Nanobody substitutions at a bacterial single-stranded DNA-binding protein

The target is a single-stranded DNA-binding protein from Mycoplasmatota, or possibly one domain of it. Its site spans several strands and a loop, mixing hydrophobic and polar side chains. All structures and changes in binding described here come from computation, and none has been measured.

Target sequence: MLNQVTLIGRLTHDPFVKTTEDGKKVSDIQIAVQRAFKNMDGLYETDFVSCSLWQGSAEIIENYCKKGSMVAIRGRLQTKRVELASNKTISVIELVGERVIHLSSTFKNAPSCPEEDA

Starting nanobody sequence: QVQLVESGGGLVQPGGSLRLSCAASGFDIEKFHMYWVRQAPGKGPEWLSHMYAFVDDTKYTDSVKGRFTISRDNAKNTLYLQMNSLKPDDTAVYYCVAYDFMHGGRLYWGQGTQVTVSS

This is the structural model for those sequences.
């Protein structure tokens, strides 16, 4: 079935890559995404969205991006069980990035984040 | 291991102030989403305020907005809740909670500190 999310925002931190027990590379990032509309107080709010990038996408983000880098993410949503307390779990939504592109406001010198499918 | 230890609770009169502290160990407080949650007797948990990882943006529930201030000191690895204009309805156990979105999305809870507001 269809499950797709696209967003553009800025990294809130320098990314880093870790290796899972299976030997797969992953980078969990947080992206600041400003809302395109004002709230009741006339201000543009910012959403802070977590995203997991895998394998080549993880390598791209670590190698070409840093805190403040603007990125475009295409991915899918999936559910995850999180233990809230003993014997109690909740379902949370996580974003898995399948494609990442580093967006530069001024492109003078390479490198930039190349487009990557995960 | 990740540990969160709250302190600074106690008995205070209505209109008074308290500052809660949450000392974190086993992780860098800056890298987690950090929350203050309270639970009054016979009620469910109320999520009062939070700070996102890496950014200084803060959010508050309406019942405490303007009276409570969340902050963190990354150098001391400590989260704070400044509580002003306290009311009897603020009487509860206050918990520090951390969310590790980078390592499997797990929540970590402190032991809680009791705040009692009465004359």
């Amino acid at each position: 079935m269809l499950n797709q999310v696209t967003l553009i925002g800025r990294l809130t931190h320098d990314p880093f890559v870790k290796t899972t027990e299976d030997g797969k590379k992953v980078s969990d990032i947080q992206i600041a995404v400003q809302r395109a509309f004002k709230n009741m107080d006339g201000l543009y709010e910012t959403d802070f969205v977590s995203c997991s990038l895998w394998q080549g996408s993880a390598e791209i983000i670590e190698n070409y991006c840093k805190k403040g880098s603007m990125v475009a993410i295409r991915g899918r949503l999936q559910t995850k069980r999180v233990e809230l307390a003993s014997n109690k779990t909740i379902s949370v939504i996580e974003l898995v990035g399948e494609r990442v592109i580093h967006l530069s406001s001024t492109f003078k010198n390479a490198p930039s984040c190349p487009e990557e499918d995960a | 291991q990740v540990q969160l230890v709250e302190s600074g609770g106690g008995l205070v009169q209505p209109g008074g102030s308290l500052r809660l502290s949450c000392a974190a160990s086993g992780f860098d407080i800056e890298k987690f989403h950090m929350y203050w949650v309270r639970q009054a007797p016979g009620k469910g948990p109320e999520w009062l305020s939070h700070m996102y990882a890496f950014v200084d943006d803060t959010k508050y529930t309406d019942s405490v907005k303007g009276r409570f201030t969340i902050s963190r000191d990354n150098a001391k690895n400590t989260l704070y809740l400044q509580m002003n204009s306290l009311k009897p309805d603020d009487t509860a156990v206050y918990y520090c909670v951390a969310y590790d979105f980078m390592h499997g999305g797990r929540l970590y809870w402190g032991q809680g500190t009791q705040v009692t507001v009465s004359s």

Residues are numbered sequentially along each chain, without an antibody numbering scheme. Initially, the binder's CDR2 loop rests on target Thr12, His13, Gln30 and Phe48, while its CDR3 loop reaches across target residues including Phe16, Lys18, Asp28, Val82 and Leu84. Each round alters the parent, meaning the best binder so far, and is judged against it.

Round 1 introduces p.Ala53Asp in CDR2, where the alanine backbone hydrogen-bonds to target Gln30. The predicted affinity trails that of the parent by a wide margin, and the substitution is dropped. The variant has no reliable placement on the target. A larger, charged side chain may be hard to fit where the backbone approaches so closely.

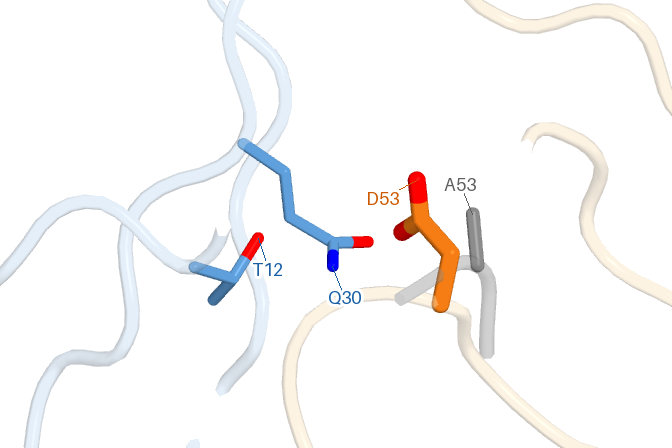
p.Ala53Asp overlaid on the parent's pose near target Thr12 and Gln30, with the old side chain gray, the new one orange and target residues blue. Dashes in these pictures mark polar contacts in a single prediction; the discussion ignores those that don't recur across predictions.

Round 2 makes p.Gly105Asn in CDR3, where glycine only grazes target Lys80 and Val82. With this change the complex is predicted to be more stable, and the variant becomes the parent. Binder Asn105 and Leu107 both form backbone-to-backbone hydrogen bonds with target Glu83. Binder Arg106 also packs against Glu83, and binder Phe101 reaches target Ile29. Replacing a flexible glycine may help the loop settle alongside the target strand.

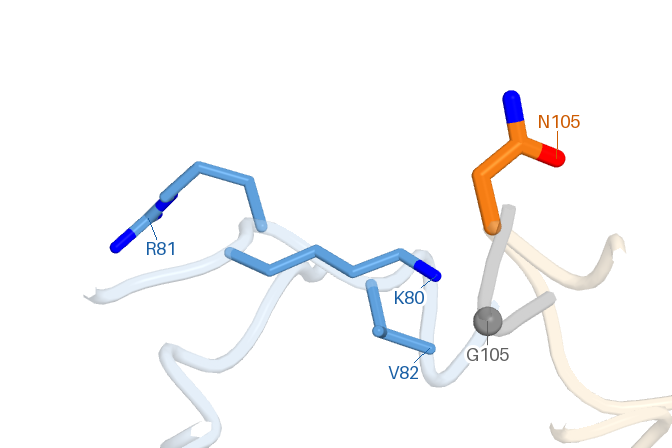
p.Gly105Asn beside target Lys80, Arg81 and Val82.

Round 3 combines p.Tyr99Ser and p.Asn105Leu in CDR3. The tyrosine lies against target Val82, and the asparagine bonds to the backbone of target Glu83. The modelled complex holds together less tightly than the parent's, so neither is kept. Ser99 makes no lasting contact, Leu105 packs against target Val82 and Val92, and the binder shifts. Despite some new contacts, framework Trp47 leaves target Leu84, and CDR3 loses backbone hydrogen bonds to target Lys18 and Lys80. These losses may outweigh the added packing.

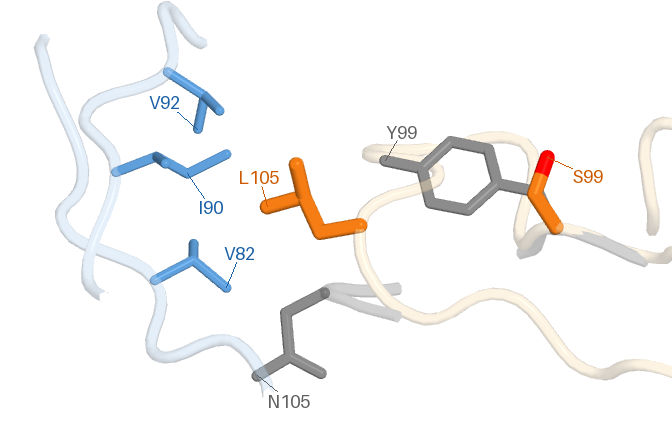
p.Tyr99Ser and p.Asn105Leu near target Val82, Ile90 and Val92, with the parent overlaid on the variant's pose.

Round 4 pairs p.His33Ser in CDR1 with p.Arg106Met in CDR3. The histidine brushes target Gln30 and Ser50, and the arginine rests on target Glu83. In the prediction this looks like a far worse binder, and the parent stays. Ser33 still skims Gln30, but Met106 has no persistent partner. Both backbone bonds to Glu83 disappear, as does the contact of binder Tyr99 with target Val82. The positive arginine may have steadied the loop beside the acidic glutamate, although the histidine could also matter.

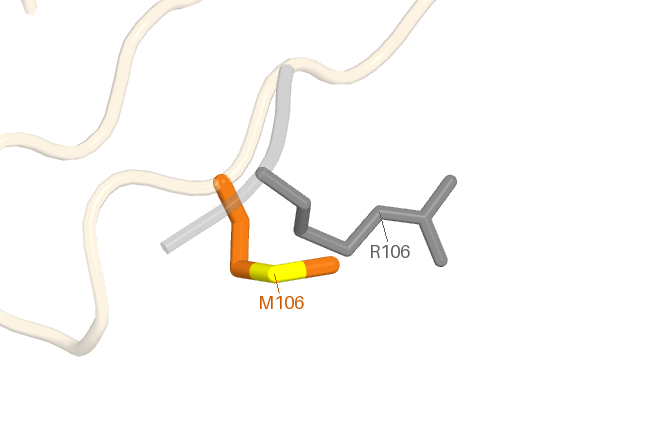
Close-up of p.Arg106Met, with the parent overlaid on the variant's pose and no target residue near enough to draw.

Round 5 tests p.Phe54Tyr in CDR2 with p.Leu107Glu in CDR3. The phenylalanine covers target Thr12 and His13, while the leucine packs against target Leu84 and bonds to the backbone of Glu83. The computed affinity falls far below the parent's, and both are discarded. No dependable binding arrangement emerges. Each substitution adds polarity to a packing contact, so either could be responsible.

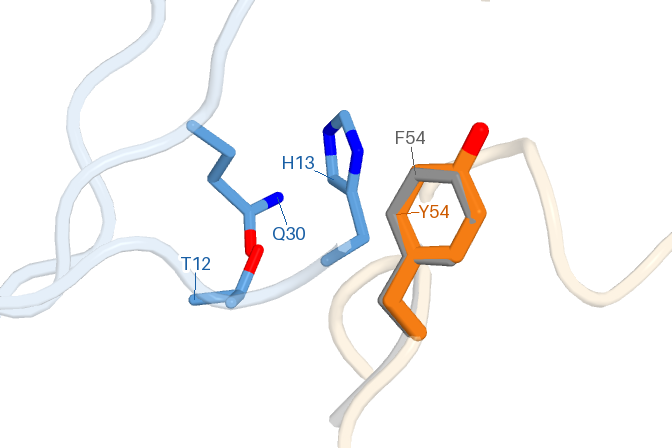
p.Phe54Tyr beside target Thr12, His13 and Gln30.

Round 6 joins p.Gly104Thr and p.Leu107Phe in CDR3. The glycine backbone hydrogen-bonds to target Lys80, and the leucine again starts against target Glu83 and Leu84. Together they are expected to stabilize the complex, and both are carried forward. Thr104 has no steady partner, whereas Phe107 spans target Val82 and Leu84. Binder Met102 gains target His13, and binder His103 packs against target Phe16 and bonds through its backbone to Lys18. Binder Tyr99, Met102 and Asn105 give up target Val82, Asp28 and Glu83, respectively. The larger ring may cover the hydrophobic patch better, but threonine could also help by reshaping the loop.

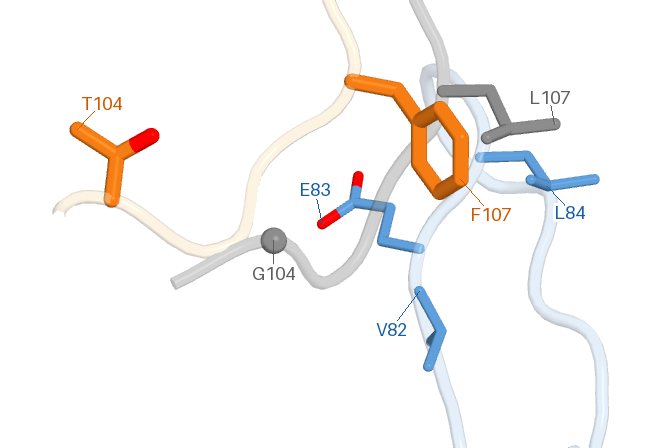
p.Gly104Thr and p.Leu107Phe near target Val82, Glu83 and Leu84.

Round 7 makes p.Phe54His alone, replacing the ring that lies over target Thr12 and His13. The variant is predicted to bind much less tightly than the parent and is set aside. Its position on the target is uncertain. Histidine is aromatic but smaller and more polar, suggesting that aromaticity alone is insufficient here.

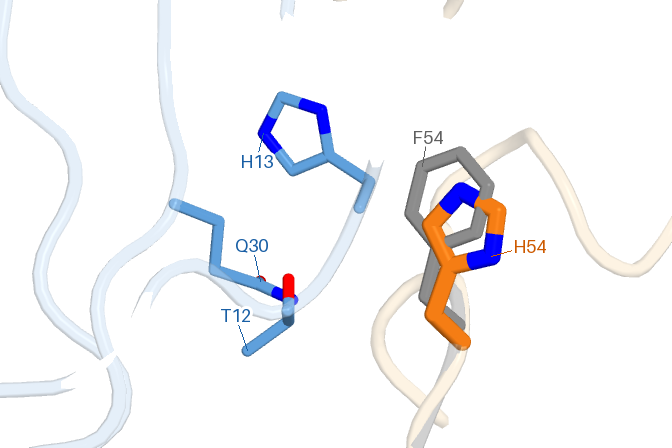
p.Phe54His overlaid on the parent's pose near target Thr12, His13 and Gln30.

Round 8 combines p.Asn105Trp and p.Phe107Ile. In the current parent, the asparagine hydrogen-bonds to target Lys18 and Asp28, and the phenylalanine covers target Val82 and Leu84. The modelled variant looks like a much poorer binder and is not retained. Ile107 keeps both hydrophobic partners, while Trp105 packs against target Asp28 and Lys80 without the earlier hydrogen bonds. Binder Phe101 and Met102 lose target His13, and Phe101 also loses Ile29. A bulky indole may displace the loop, though the smaller residue at 107 may contribute.

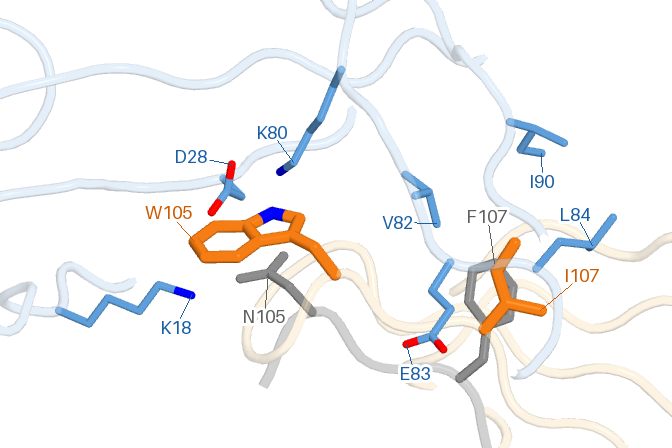
p.Asn105Trp and p.Phe107Ile among target Lys18, Asp28, Lys80, Val82 and Leu84.

Round 9 pairs p.His33Ser with p.Phe107Leu. The histidine has only a glancing contact with target Gln30, and the phenylalanine sits on target Val82 and Leu84. The predicted affinity is lower than that of the parent, which remains in place. Neither new residue keeps a steady contact, and binder Trp109, in the framework, loses its hydrogen bond to the backbone of target Leu84. This fits a role for the ring in holding that edge of the interface, without isolating it.

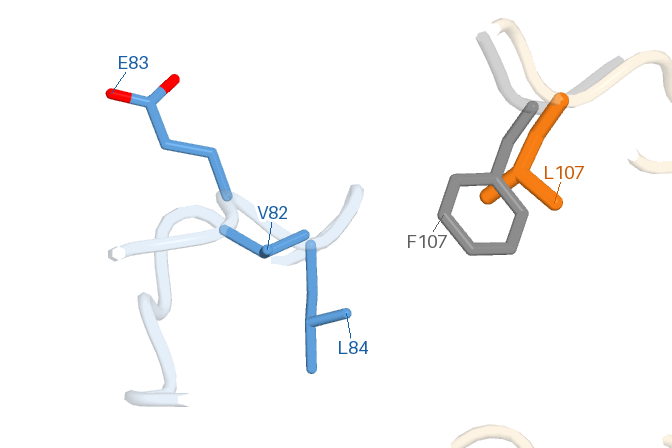
p.Phe107Leu beside target Val82, Glu83 and Leu84.

Round 10 introduces p.Tyr52Met in CDR2 and p.Phe101Thr in CDR3. The tyrosine meets target Phe48, and the phenylalanine contacts target His13, Asp28, Ile29 and Gln30. With both changes, the computed complex is far less stable, and neither is adopted. The binder cannot be placed with confidence. Removing two rings probably sacrifices much of the central packing, though their shares cannot be separated.

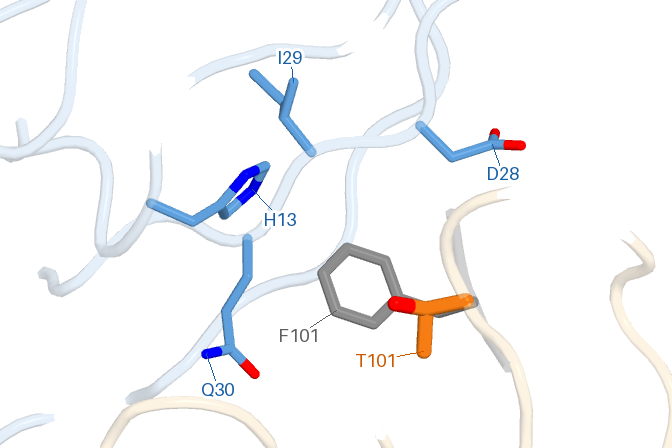
p.Phe101Thr overlaid on the parent's pose near target His13, Asp28, Ile29 and Gln30.

Round 11 tests p.Phe54Val, again at the contact with target Thr12 and His13. Binding is predicted to be much weaker than the parent's, so phenylalanine stays. No convincing pose is found. Valine is hydrophobic but short and branched, and together with the histidine result this suggests a need for a broad, nonpolar face.

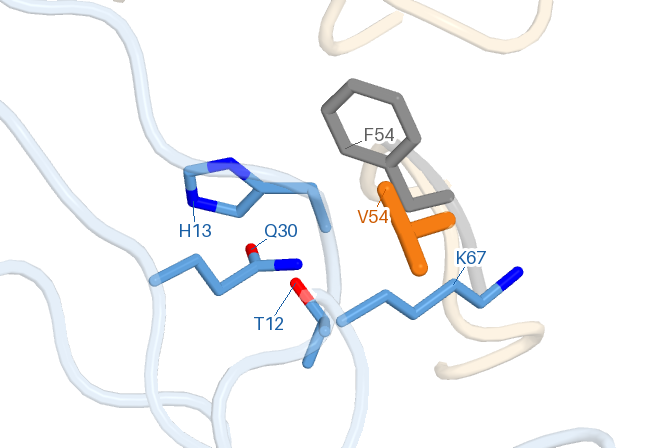
p.Phe54Val overlaid on the parent's pose near target Thr12, His13, Gln30 and Lys67.

Round 12 combines p.Tyr52Phe, at the contact with target Phe48, and p.Phe107Glu, at the contact with target Val82 and Leu84. By prediction the variant looks like a far worse binder, and it is dropped. Its binding geometry is unresolved. A carboxylate is probably ill suited to a hydrophobic patch beside acidic target Glu83, consistent with round 5, but a cost from losing the tyrosine hydroxyl cannot be excluded.

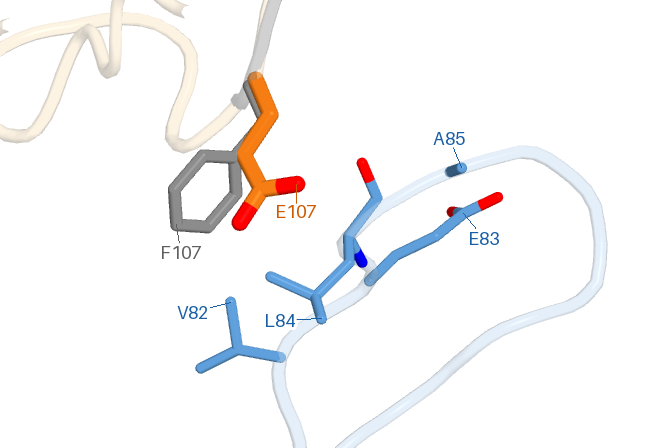
p.Phe107Glu overlaid on the parent's pose near target Val82, Glu83, Leu84 and Ala85.

Round 13 makes p.His103Ser in CDR3. The histidine packs against target Phe16, and its backbone hydrogen-bonds to target Lys18. The expected affinity trails the parent's, and histidine is kept. Ser103 preserves the backbone bond but no longer reaches Phe16, which points to a useful contribution from packing between the two rings.

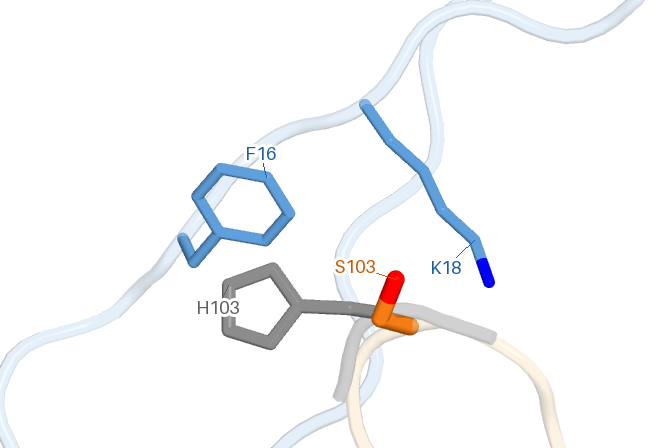
p.His103Ser beside target Phe16 and Lys18.

Round 14 introduces p.Asp56Arg at a CDR2 position with no consistent target contact. The complex is predicted to be about as stable as before, and the parent is unchanged. Arg56 packs against target Glu116 and hydrogen-bonds to the backbone of target Asp117. Arginine suits this acidic tail chemically, but contacts with a possibly mobile chain end may add little.

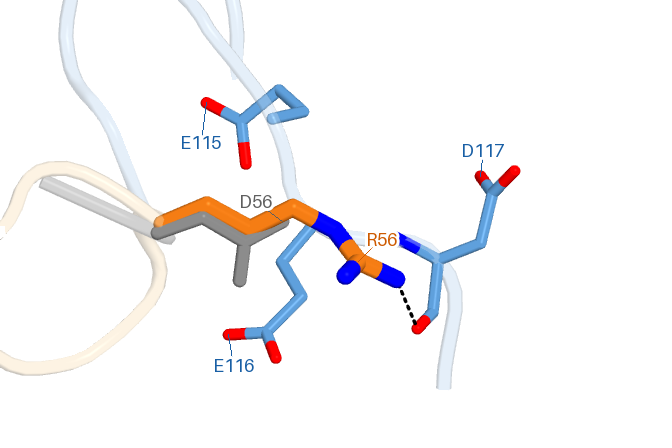
p.Asp56Arg near target Glu115, Glu116 and Asp117.

Round 15 pairs p.Tyr52Thr with p.Val55His in CDR2. Both original residues lie against target Phe48, and the valine also touches target Thr12. The modelled complex is held much less tightly than the parent's, and both substitutions are discarded. There is no well-defined pose. Losing a ring and introducing a larger polar neighbor may each disrupt the packing around Phe48.

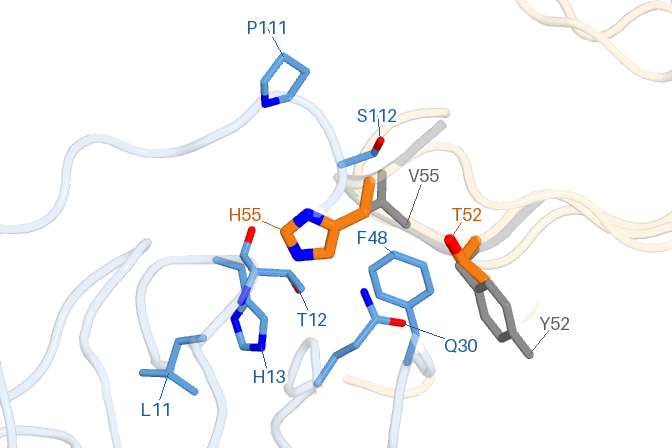
p.Tyr52Thr and p.Val55His overlaid on the parent's pose near target Thr12, His13, Gln30 and Phe48.

Round 16 makes p.Met102Gln in CDR3, where methionine packs against target His13 and Phe16. In the prediction the variant looks like neither a better nor a worse binder, so methionine remains. Gln102 hydrogen-bonds to target His13 and to the backbone of target Asp14. These polar contacts appear to compensate for the lost packing.

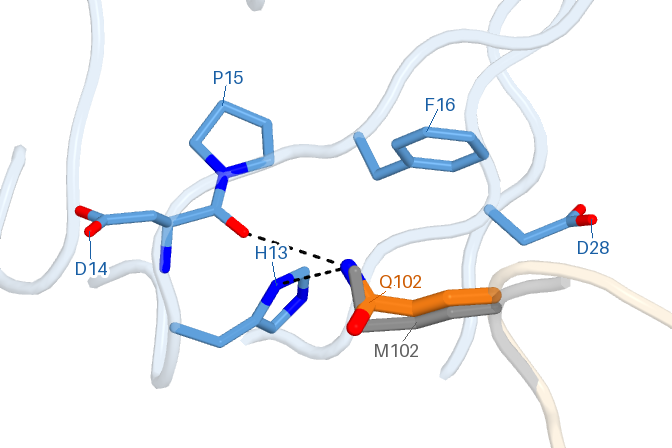
p.Met102Gln among target His13, Asp14, Pro15, Phe16 and Asp28.

The best design overall comes from round 6 and carries p.Gly104Thr, p.Gly105Asn and p.Leu107Phe. It is predicted to bind far better than the starting nanobody, with a confidently modelled interface.

Final nanobody sequence: QVQLVESGGGLVQPGGSLRLSCAASGFDIEKFHMYWVRQAPGKGPEWLSHMYAFVDDTKYTDSVKGRFTISRDNAKNTLYLQMNSLKPDDTAVYYCVAYDFMHTNRFYWGQGTQVTVSS

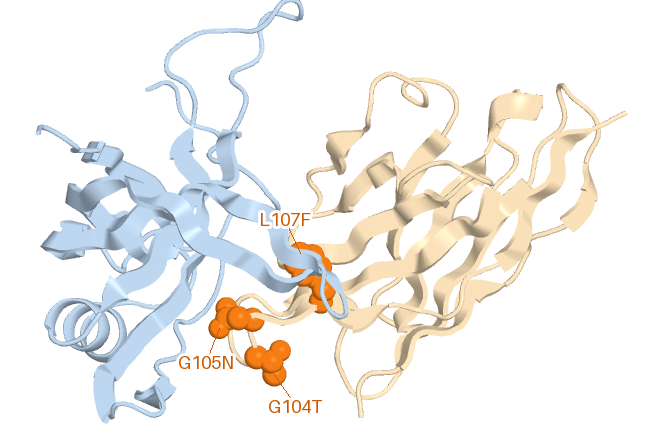
The whole final complex, with the target pale blue, the binder pale orange and side chains that differ from the start shown as orange spheres.

Against this target, the predictions favor a binder that supplies rings at several separate contacts. In CDR2, they favor a small residue at 53, whose backbone meets target Gln30, and phenylalanine at 54 over target Thr12 and His13. Binder Tyr52 and Val55 around target Phe48, and binder Phe101 over target His13 and Asp28 to Gln30, also seem worth preserving, although each was changed only in combination.

In CDR3, the predictions favor the His103 ring against target Phe16 and a compact polar residue, Asn105, between target Lys18 and Asp28. They also favor Phe107, accompanied by Thr104, on target Val82 and Leu84, with binder Trp47 and Trp109 supporting the Leu84 contact. Binder position 56 tolerates arginine and position 102 glutamine, without predicted gain. The changes to avoid are aspartate at 53 and smaller or more polar residues at 54. On the less direct evidence of paired substitutions, the predictions also disfavor serine at 33, large hydrophobic residues at 105 and a negative charge at 107.